# Side-chain swaps in a nanobody against a MoaD/ThiS family protein

The target was a MoaD/ThiS family protein from Methanomicrobiales, a member of a family of small, ubiquitin-like sulfur carriers.

Target sequence: MPERNKRGNNVIKIRIRAFARFREIFGEETELSVPDGTTLAGALAEFAARSPEGRGALYEPGGALHRYVVLMKNGARIGHASAGADVLREGDELVVYPPVAGG

Starting nanobody: QVQLQESGGGLVQAGGSLRLSCAASGTTISIYDMGWYRQAPGKERELVAGIFPGGMTIYADSVKSRFTISRDNAKNTVYLQMNSLKPEDTAVYYCAALGSSSFGPDYWGQGTQVTVSS

This is the structural model for those sequences.
Amino acid sequence: MPERNKRGNNVIKIRIRAFARFREIFGEETELSVPDGTTLAGALAEFAARSPEGRGALYEPGGALHRYVVLMKNGARIGHASAGADVLREGDELVVYPPVAGG
Amino acid sequence: QVQLQESGGGLVQAGGSLRLSCAASGTTISIYDMGWYRQAPGKERELVAGIFPGGMTIYADSVKSRFTISRDNAKNTVYLQMNSLKPEDTAVYYCAALGSSSFGPDYWGQGTQVTVSS
Repeated sequence: MPERNKRGNNVIKIRIRAFARFREIFGEETELSVPDGTTLAGALAEFAARSPEGRGALYEPGGALHRYVVLMKNGARIGHASAGADVLREGDELVVYPPVAGG
Repeated sequence: QVQLQESGGGLVQAGGSLRLSCAASGTTISIYDMGWYRQAPGKERELVAGIFPGGMTIYADSVKSRFTISRDNAKNTVYLQMNSLKPEDTAVYYCAALGSSSFGPDYWGQGTQVTVSS
């Protein structure tokens, strides 16, 4: 076991895949270790905190996720309002990608 | 001038298969993230499958294990093999090339209709 945390404070590993312009900023795939019980919103915040460019790509200055960020967990689209309640599990795969825009 | 042209749509019975093709001109698709999107009547266009330049793929949960995205660089073409089709797969399917734009794909095809009847 990797931690000397309190009982129940294990870490889990998740993957974040970045598509399109987010791939240029974050790379194609990042493995992230987060505490058990971390939500999708919490994992994104940790992910973004790894670089100033990353923070700016995912968040508006006021701290809300950019409306130009679409979230997917294990192939299911997750709305921004739901991300704070979406508890992650070991091996979850998250995808960030741009929304649909008219050509 | 980049152009994307879908083909292979049509009417098919539930449980059937179709293979969609997206032929590109004006660029080399191997440098783009390529995606298939679909739009059902009254719904928003959604990502169905994506393929990275290095070959890694992503899929929407609703199509995992039934659909396969692939590409043929020699033909500058991306494919979507759709198996075990369900009525809920009925939609217009769009090919897209995704680059650096934060507002969405850089290029879209015209779309091809897929209709799945029971």

The site comprised the target's stretch from Arg17 to Glu29, a neighbouring patch around Ala57 and Tyr68, a loop at Asn74 to Ala76, and the strand and tail from Val95 onward. Numbering is sequential along each chain and follows no antibody scheme.

All structures and binding changes described here were computed, and none was observed experimentally. Each design was compared with the parent sequence, meaning the best nanobody up to that point.

## 1. Ser102→Gly

Ser102, in the nanobody's CDR3 loop, lay against target Arg21. With glycine there, predicted affinity was much lower. No reliable binding pose emerged, perhaps because removing the side chain cost a contact and loosened the loop.

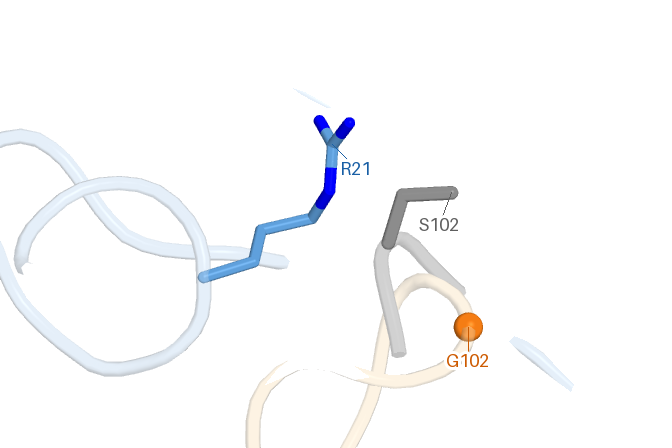
Ser102→Gly beside target Arg21, with the old side chain in gray, the new residue in orange and the target in blue. Each close-up shows one of several predicted models, with close polar atoms joined by dashes; some don't hold up in repeat predictions, and the text doesn't count them.

## 2. Asp33→Asn + Phe52→Met + Ser101→Asp

In CDR1, Asp33 formed a salt bridge with target Arg23, hydrogen-bonded to the Ala20 backbone and touched Phe19. Phe52 in CDR2 covered target Ala18, Phe19 and Glu28, while Ser101 in CDR3 grazed Arg21 and Pro98. Predicted affinity decreased sharply, and the complex could not be modelled with confidence. Losing the salt bridge was a plausible cause, although the swaps were not separated.

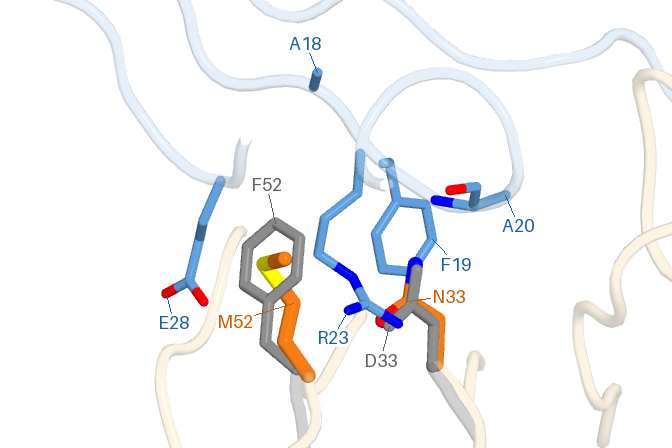
Phe52→Met and Asp33→Asn laid onto the earlier pose, near target Phe19, Arg23 and Glu28.

## 3. Ser102→Tyr

Ser102, whose partner was target Arg21, was next replaced by tyrosine. The swap was expected to enhance affinity greatly and entered the parent sequence. The ring kept Arg21 and reached target Phe22, Ile25, Ala57 and Tyr68, probably filling a largely hydrophobic pocket that serine had left empty. Nearby, nanobody Ser100 gained a hydrogen bond to target Glu24, while Gly99 lost its backbone bond to Arg21.

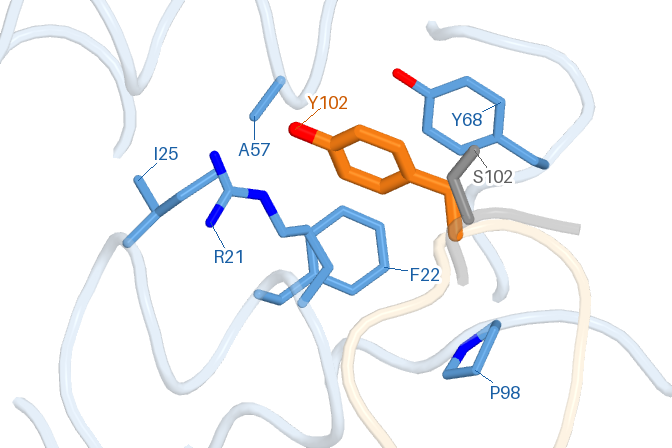
Ser102→Tyr among target Arg21, Phe22, Ile25, Ala57 and Tyr68.

## 4. Phe52→Leu

Phe52 now spanned target Arg17, Ala18, Phe19, Arg23 and Glu28. Leucine left predicted affinity essentially unchanged and was not retained. It touched only Phe19 and Glu28, but the nanobody's Gly54 backbone bonded to Glu28, its Leu47 reached Phe19 and its Ile58 reached Arg17. These gains may have offset the loss of the ring.

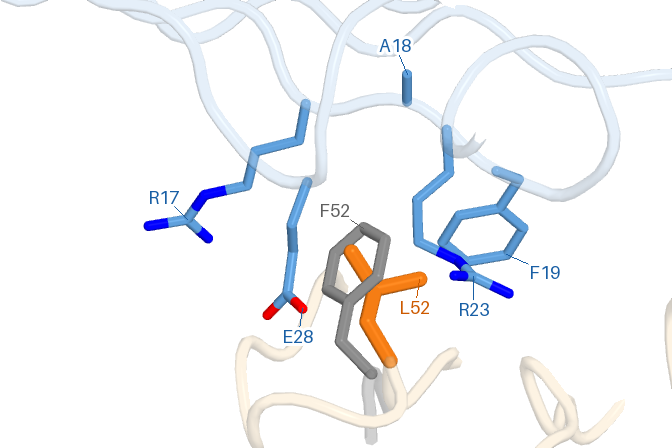
Phe52→Leu beside target Arg17, Phe19, Arg23 and Glu28.

## 5. Gly99→Arg

Gly99 of CDR3 only brushed target Ala20 and Arg21. Predicted affinity increased with arginine, which was carried forward. Its backbone bonded to that of Arg21, and the nanobody's Ile31 backbone bonded to target Arg23, although Leu98 lost target Phe19 and Ser100 lost Glu24. No contact of the new side chain explained the gain, which might reflect a less flexible loop.

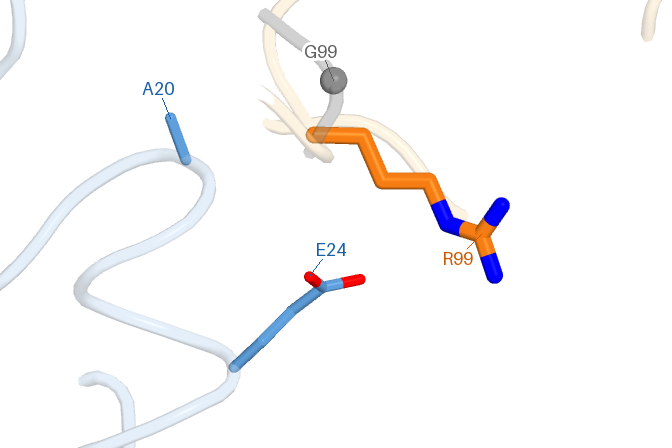
Gly99→Arg near target Ala20 and Glu24.

## 6. Ile58→Val + Phe103→Tyr

Ile58 in CDR2 rested on target Phe19 and Val95, and Phe103 in CDR3 on Tyr68. The pair gave a higher predicted affinity and joined the parent sequence. Both conservative swaps preserved those contacts, and nanobody Tyr103 added a backbone hydrogen bond with Gly102 in the target's tail. That bond may have helped, but neither swap could be credited alone.

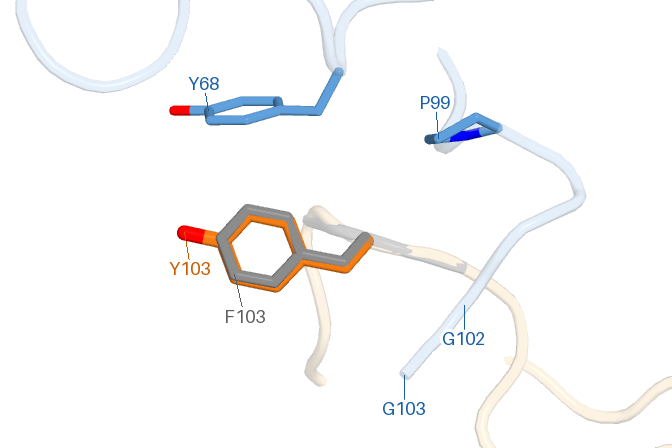
Phe103→Tyr beside target Tyr68, Pro99 and Gly102.

## 7. Gly50→Asn + Gly54→Asn

These CDR2 glycines made only glancing contact, Gly50 with target Phe19 and Gly54 with Glu28. The swaps were expected to reduce affinity severely. The nanobody shifted, and neither asparagine found a lasting partner. Its Arg45 left target Val100 and its Phe52 left Arg23. One or both positions probably lacked room for a side chain or needed glycine's backbone freedom.

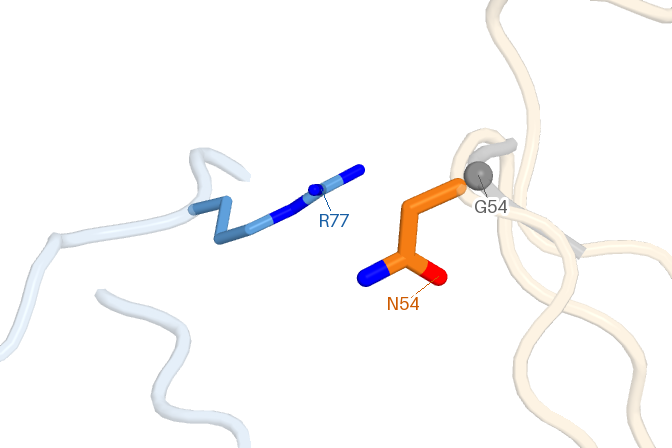
Gly54→Asn near target Arg77, with the old binder laid onto the new pose.

## 8. Asp33→Lys + Met56→Lys + Gly104→Leu

Asp33 paired with target Arg23, Met56 in CDR2 lay on Glu28 and Glu29, and Gly104 in CDR3 skimmed Pro98 and Pro99. Predicted affinity decreased steeply, leaving no dependable pose. Lysine at 33 would have put a positive charge opposite Arg23, a likely penalty, though the other swaps may have contributed.

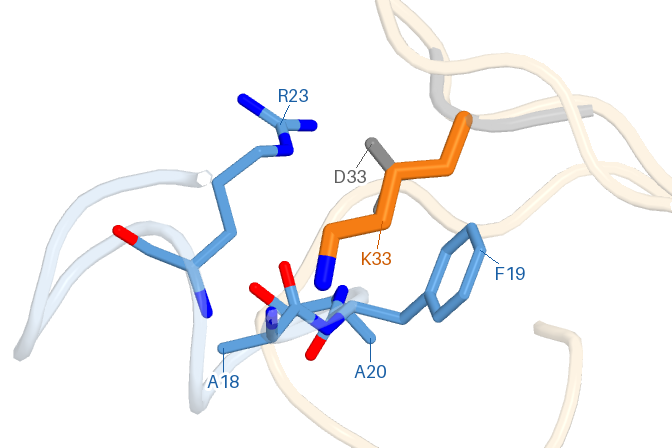
Asp33→Lys laid onto the earlier pose, near target Phe19, Ala20 and Arg23.

## 9. Phe52→Ala + Tyr102→Ala

Phe52 covered the surface around target Phe19, and Tyr102 occupied the pocket beside Phe22. With both truncated, predicted affinity was far lower. Ala52 retained only Phe19 and Ala102 only Phe22, and small adjustments elsewhere apparently could not replace the buried surface. Design 3 suggested that the tyrosine accounted for at least part of the loss.

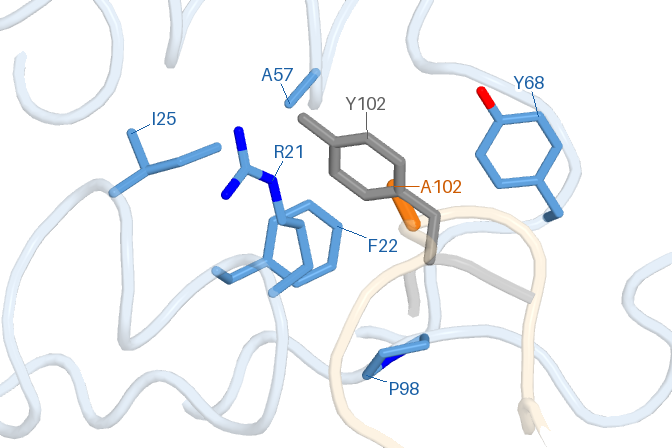
Tyr102→Ala among target Arg21, Phe22, Ile25, Ala57 and Tyr68.

## 10. Phe52→Leu + Met56→Val + Tyr59→Phe

Within CDR2, Phe52 lay across target Arg17 to Phe19, Arg23 and Glu28; Met56 touched Glu28 and Glu29; and Tyr59 grazed Met72 and Gly75. Together the swaps were expected to enhance affinity, and all were kept. The nanobody's backbone at Gly54, Gly55 and Val56 now hydrogen-bonded to target Glu28, and Val56 and Val58 reached Arg17, while Phe59 stayed peripheral. Smaller side chains plausibly let the loop settle around the glutamate. Leu52 alone had been neutral in an earlier background, so the gain could be assigned only to the combination.

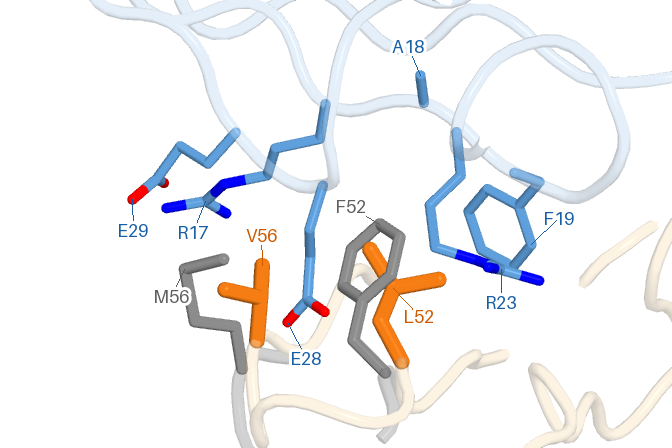
Phe52→Leu and Met56→Val beside target Arg17, Phe19, Glu28 and Glu29.

## 11. Val56→Tyr + Ser100→His

Val56 contacted target Arg17, Glu28 and Glu29, and Ser100 hydrogen-bonded to Glu24. Predicted affinity was lower for this design. His100 kept the Glu24 bond, whereas Tyr56 left Glu28 and Glu29, lying on target Arg17 and Val95 and bonding to Glu93. The nanobody also lost backbone bonds from Gly55 to Glu28 and from Thr57 to Arg17, suggesting that the bulky ring disturbed CDR2.

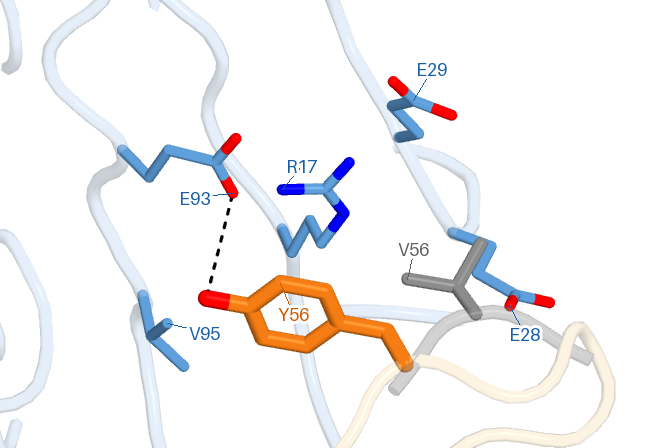
Val56→Tyr among target Arg17, Glu28, Glu29, Glu93 and Val95.

## 12. Tyr102→Lys + Tyr103→Gly

Tyr102 filled the pocket by target Arg21 and Phe22, and Tyr103 leaned on Tyr68. A large decrease in predicted affinity followed. Lys102 touched only Arg21, bringing like charges together, and the new glycine merely brushed the target's tail. CDR2 also lost some bonds to Glu28. Repulsion and lost aromatic packing probably outweighed a new salt bridge between nanobody Glu44 and target Arg77.

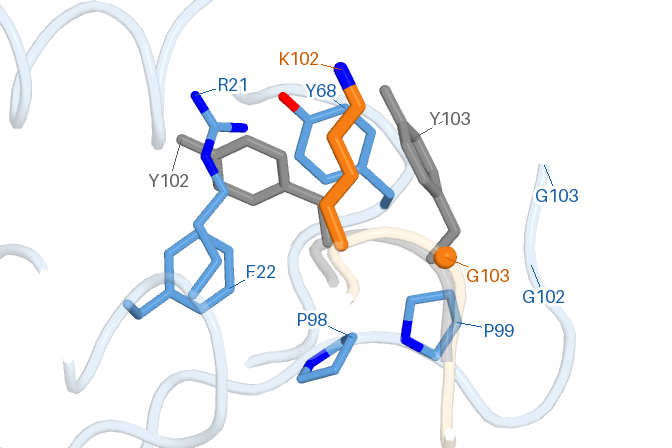
Tyr102→Lys and Tyr103→Gly near target Arg21, Phe22 and Tyr68.

## 13. Asp33→Asn

Asp33, still engaging target Phe19, Ala20 and Arg23, was changed alone. Its amide counterpart was expected to reduce affinity drastically and yielded no trustworthy pose. Because asparagine is similar in size but neutral, the charge pairing with Arg23 appeared essential, consistent with designs 2 and 8.

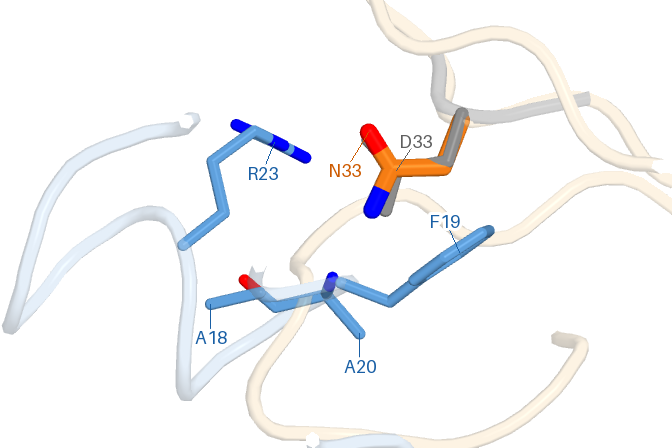
Asp33→Asn laid onto the earlier pose, near target Phe19, Ala20 and Arg23.

## 14. Tyr103→Pro

The ring of Tyr103 rested against target Tyr68. With proline, predicted affinity was much lower and the binding mode uncertain. Proline lacks both an aromatic ring and a backbone NH, and it may also have bent CDR3 beside the pocket-filling Tyr102.

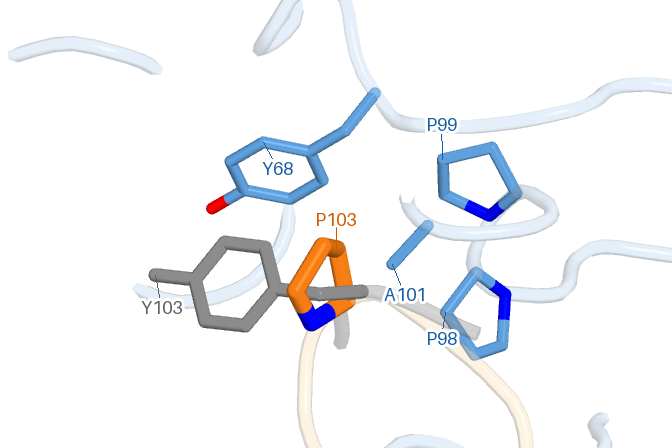
Tyr103→Pro near target Tyr68, Pro98, Pro99 and Ala101.

## 15. Leu52→Phe + Val58→Ile

Leu52 touched target Phe19 and Glu28, and Val58 touched Arg17, Phe19 and Val95. Restoring the starting residues decreased predicted affinity. Phe52 regained its broad footprint, but Ile58 kept only Phe19, and the nanobody's backbone bonds from residues 54 to 56 to Glu28 disappeared. The loop's close fit seemed to matter more than extra side-chain bulk.

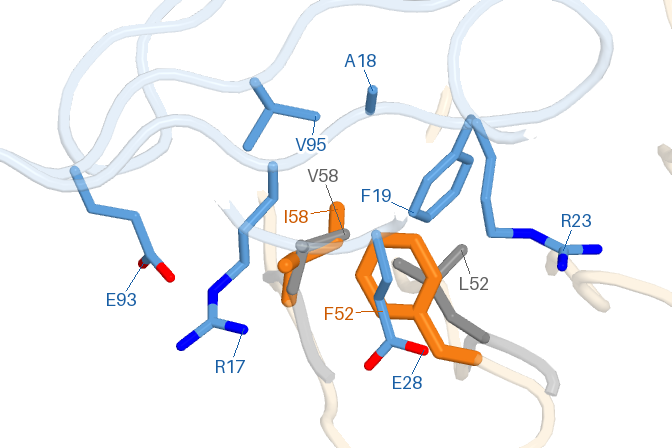
Leu52→Phe and Val58→Ile near target Arg17, Phe19, Glu28 and Val95.

## 16. Ser100→Asp

Ser100 hydrogen-bonded to target Glu24. With aspartate, predicted affinity was about the same, and the parent sequence stood. Asp100 only grazed target Ala20, Arg21 and Glu24, and nanobody Tyr102 lost touch with Ile25. The serine's bond therefore probably contributed little.

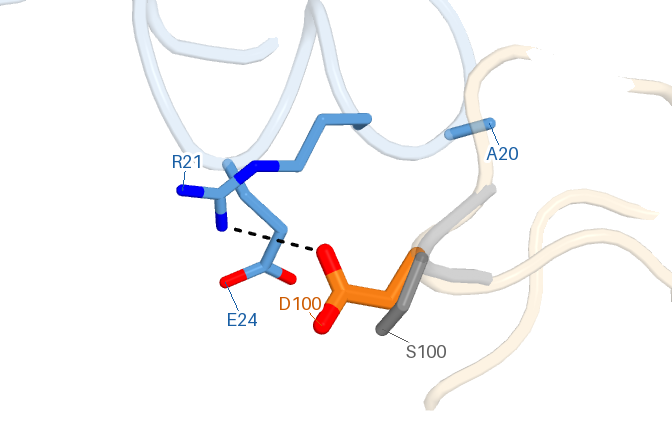
Ser100→Asp near target Ala20, Arg21 and Glu24.

## 17. Gly54→Leu + Tyr103→Gly + Pro105→Leu

The Gly54 backbone bonded to target Glu28, Tyr103 lay on Tyr68, and Pro105 in CDR3 skimmed Pro99 and Val100. Predicted affinity decreased greatly, and no convincing complex was obtained. Crowding the CDR2 turn and removing the CDR3 ring could each have contributed, as could losing the proline's rigidity.

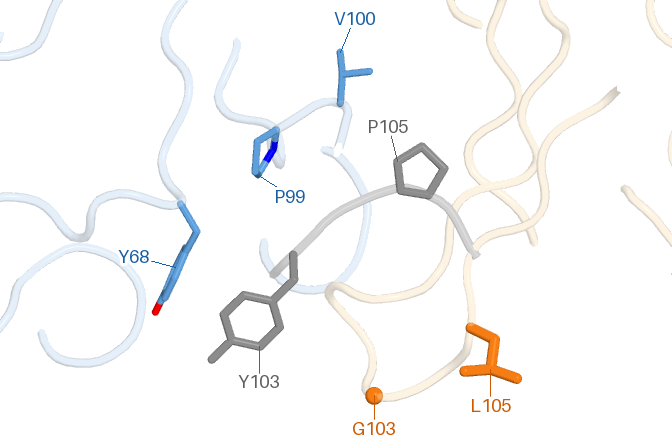
Tyr103→Gly and Pro105→Leu laid onto the earlier pose, near target Tyr68, Pro99 and Val100.

## The resulting nanobody

Design 10 was the best overall, with a confidently modelled interface and a much higher predicted affinity than the start. It carried Phe52→Leu + Met56→Val + Ile58→Val + Tyr59→Phe + Gly99→Arg + Ser102→Tyr + Phe103→Tyr.

Final sequence: QVQLQESGGGLVQAGGSLRLSCAASGTTISIYDMGWYRQAPGKERELVAGILPGGVTVFADSVKSRFTISRDNAKNTVYLQMNSLKPEDTAVYYCAALRSSYYGPDYWGQGTQVTVSS

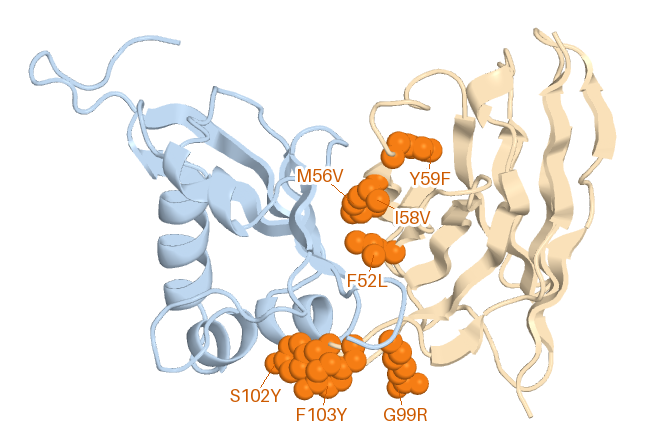
The final complex, with the target in pale blue, the nanobody in pale orange and side chains differing from the start as orange spheres.

## What the target asks of a binder

The predictions favored two anchors on the nanobody: a negative charge at 33 facing target Arg23, and a large aromatic side chain at 102 in the pocket formed by target Arg21, Phe22, Ile25, Ala57 and Tyr68. They also favored an aromatic ring at 103 against Tyr68 and arginine over glycine at 99, while position 100 tolerated serine or aspartate.

In CDR2, the preferred combination was compact and hydrophobic: Leu52, Val56 and Val58 over target Arg17, Phe19 and Glu28, with glycines retained at 50 and 54 and the loop backbone bonded to Glu28. Framework contacts, including nanobody Tyr37, Arg45 and Trp108 on target Val100, completed the interface but were never varied.

The predictions argued against neutral or positive residues at 33, small or positive ones at 102, and glycine or proline at 103. On the less direct evidence of combined swaps, they also disfavored bulk that would pull CDR2 away from target Glu28.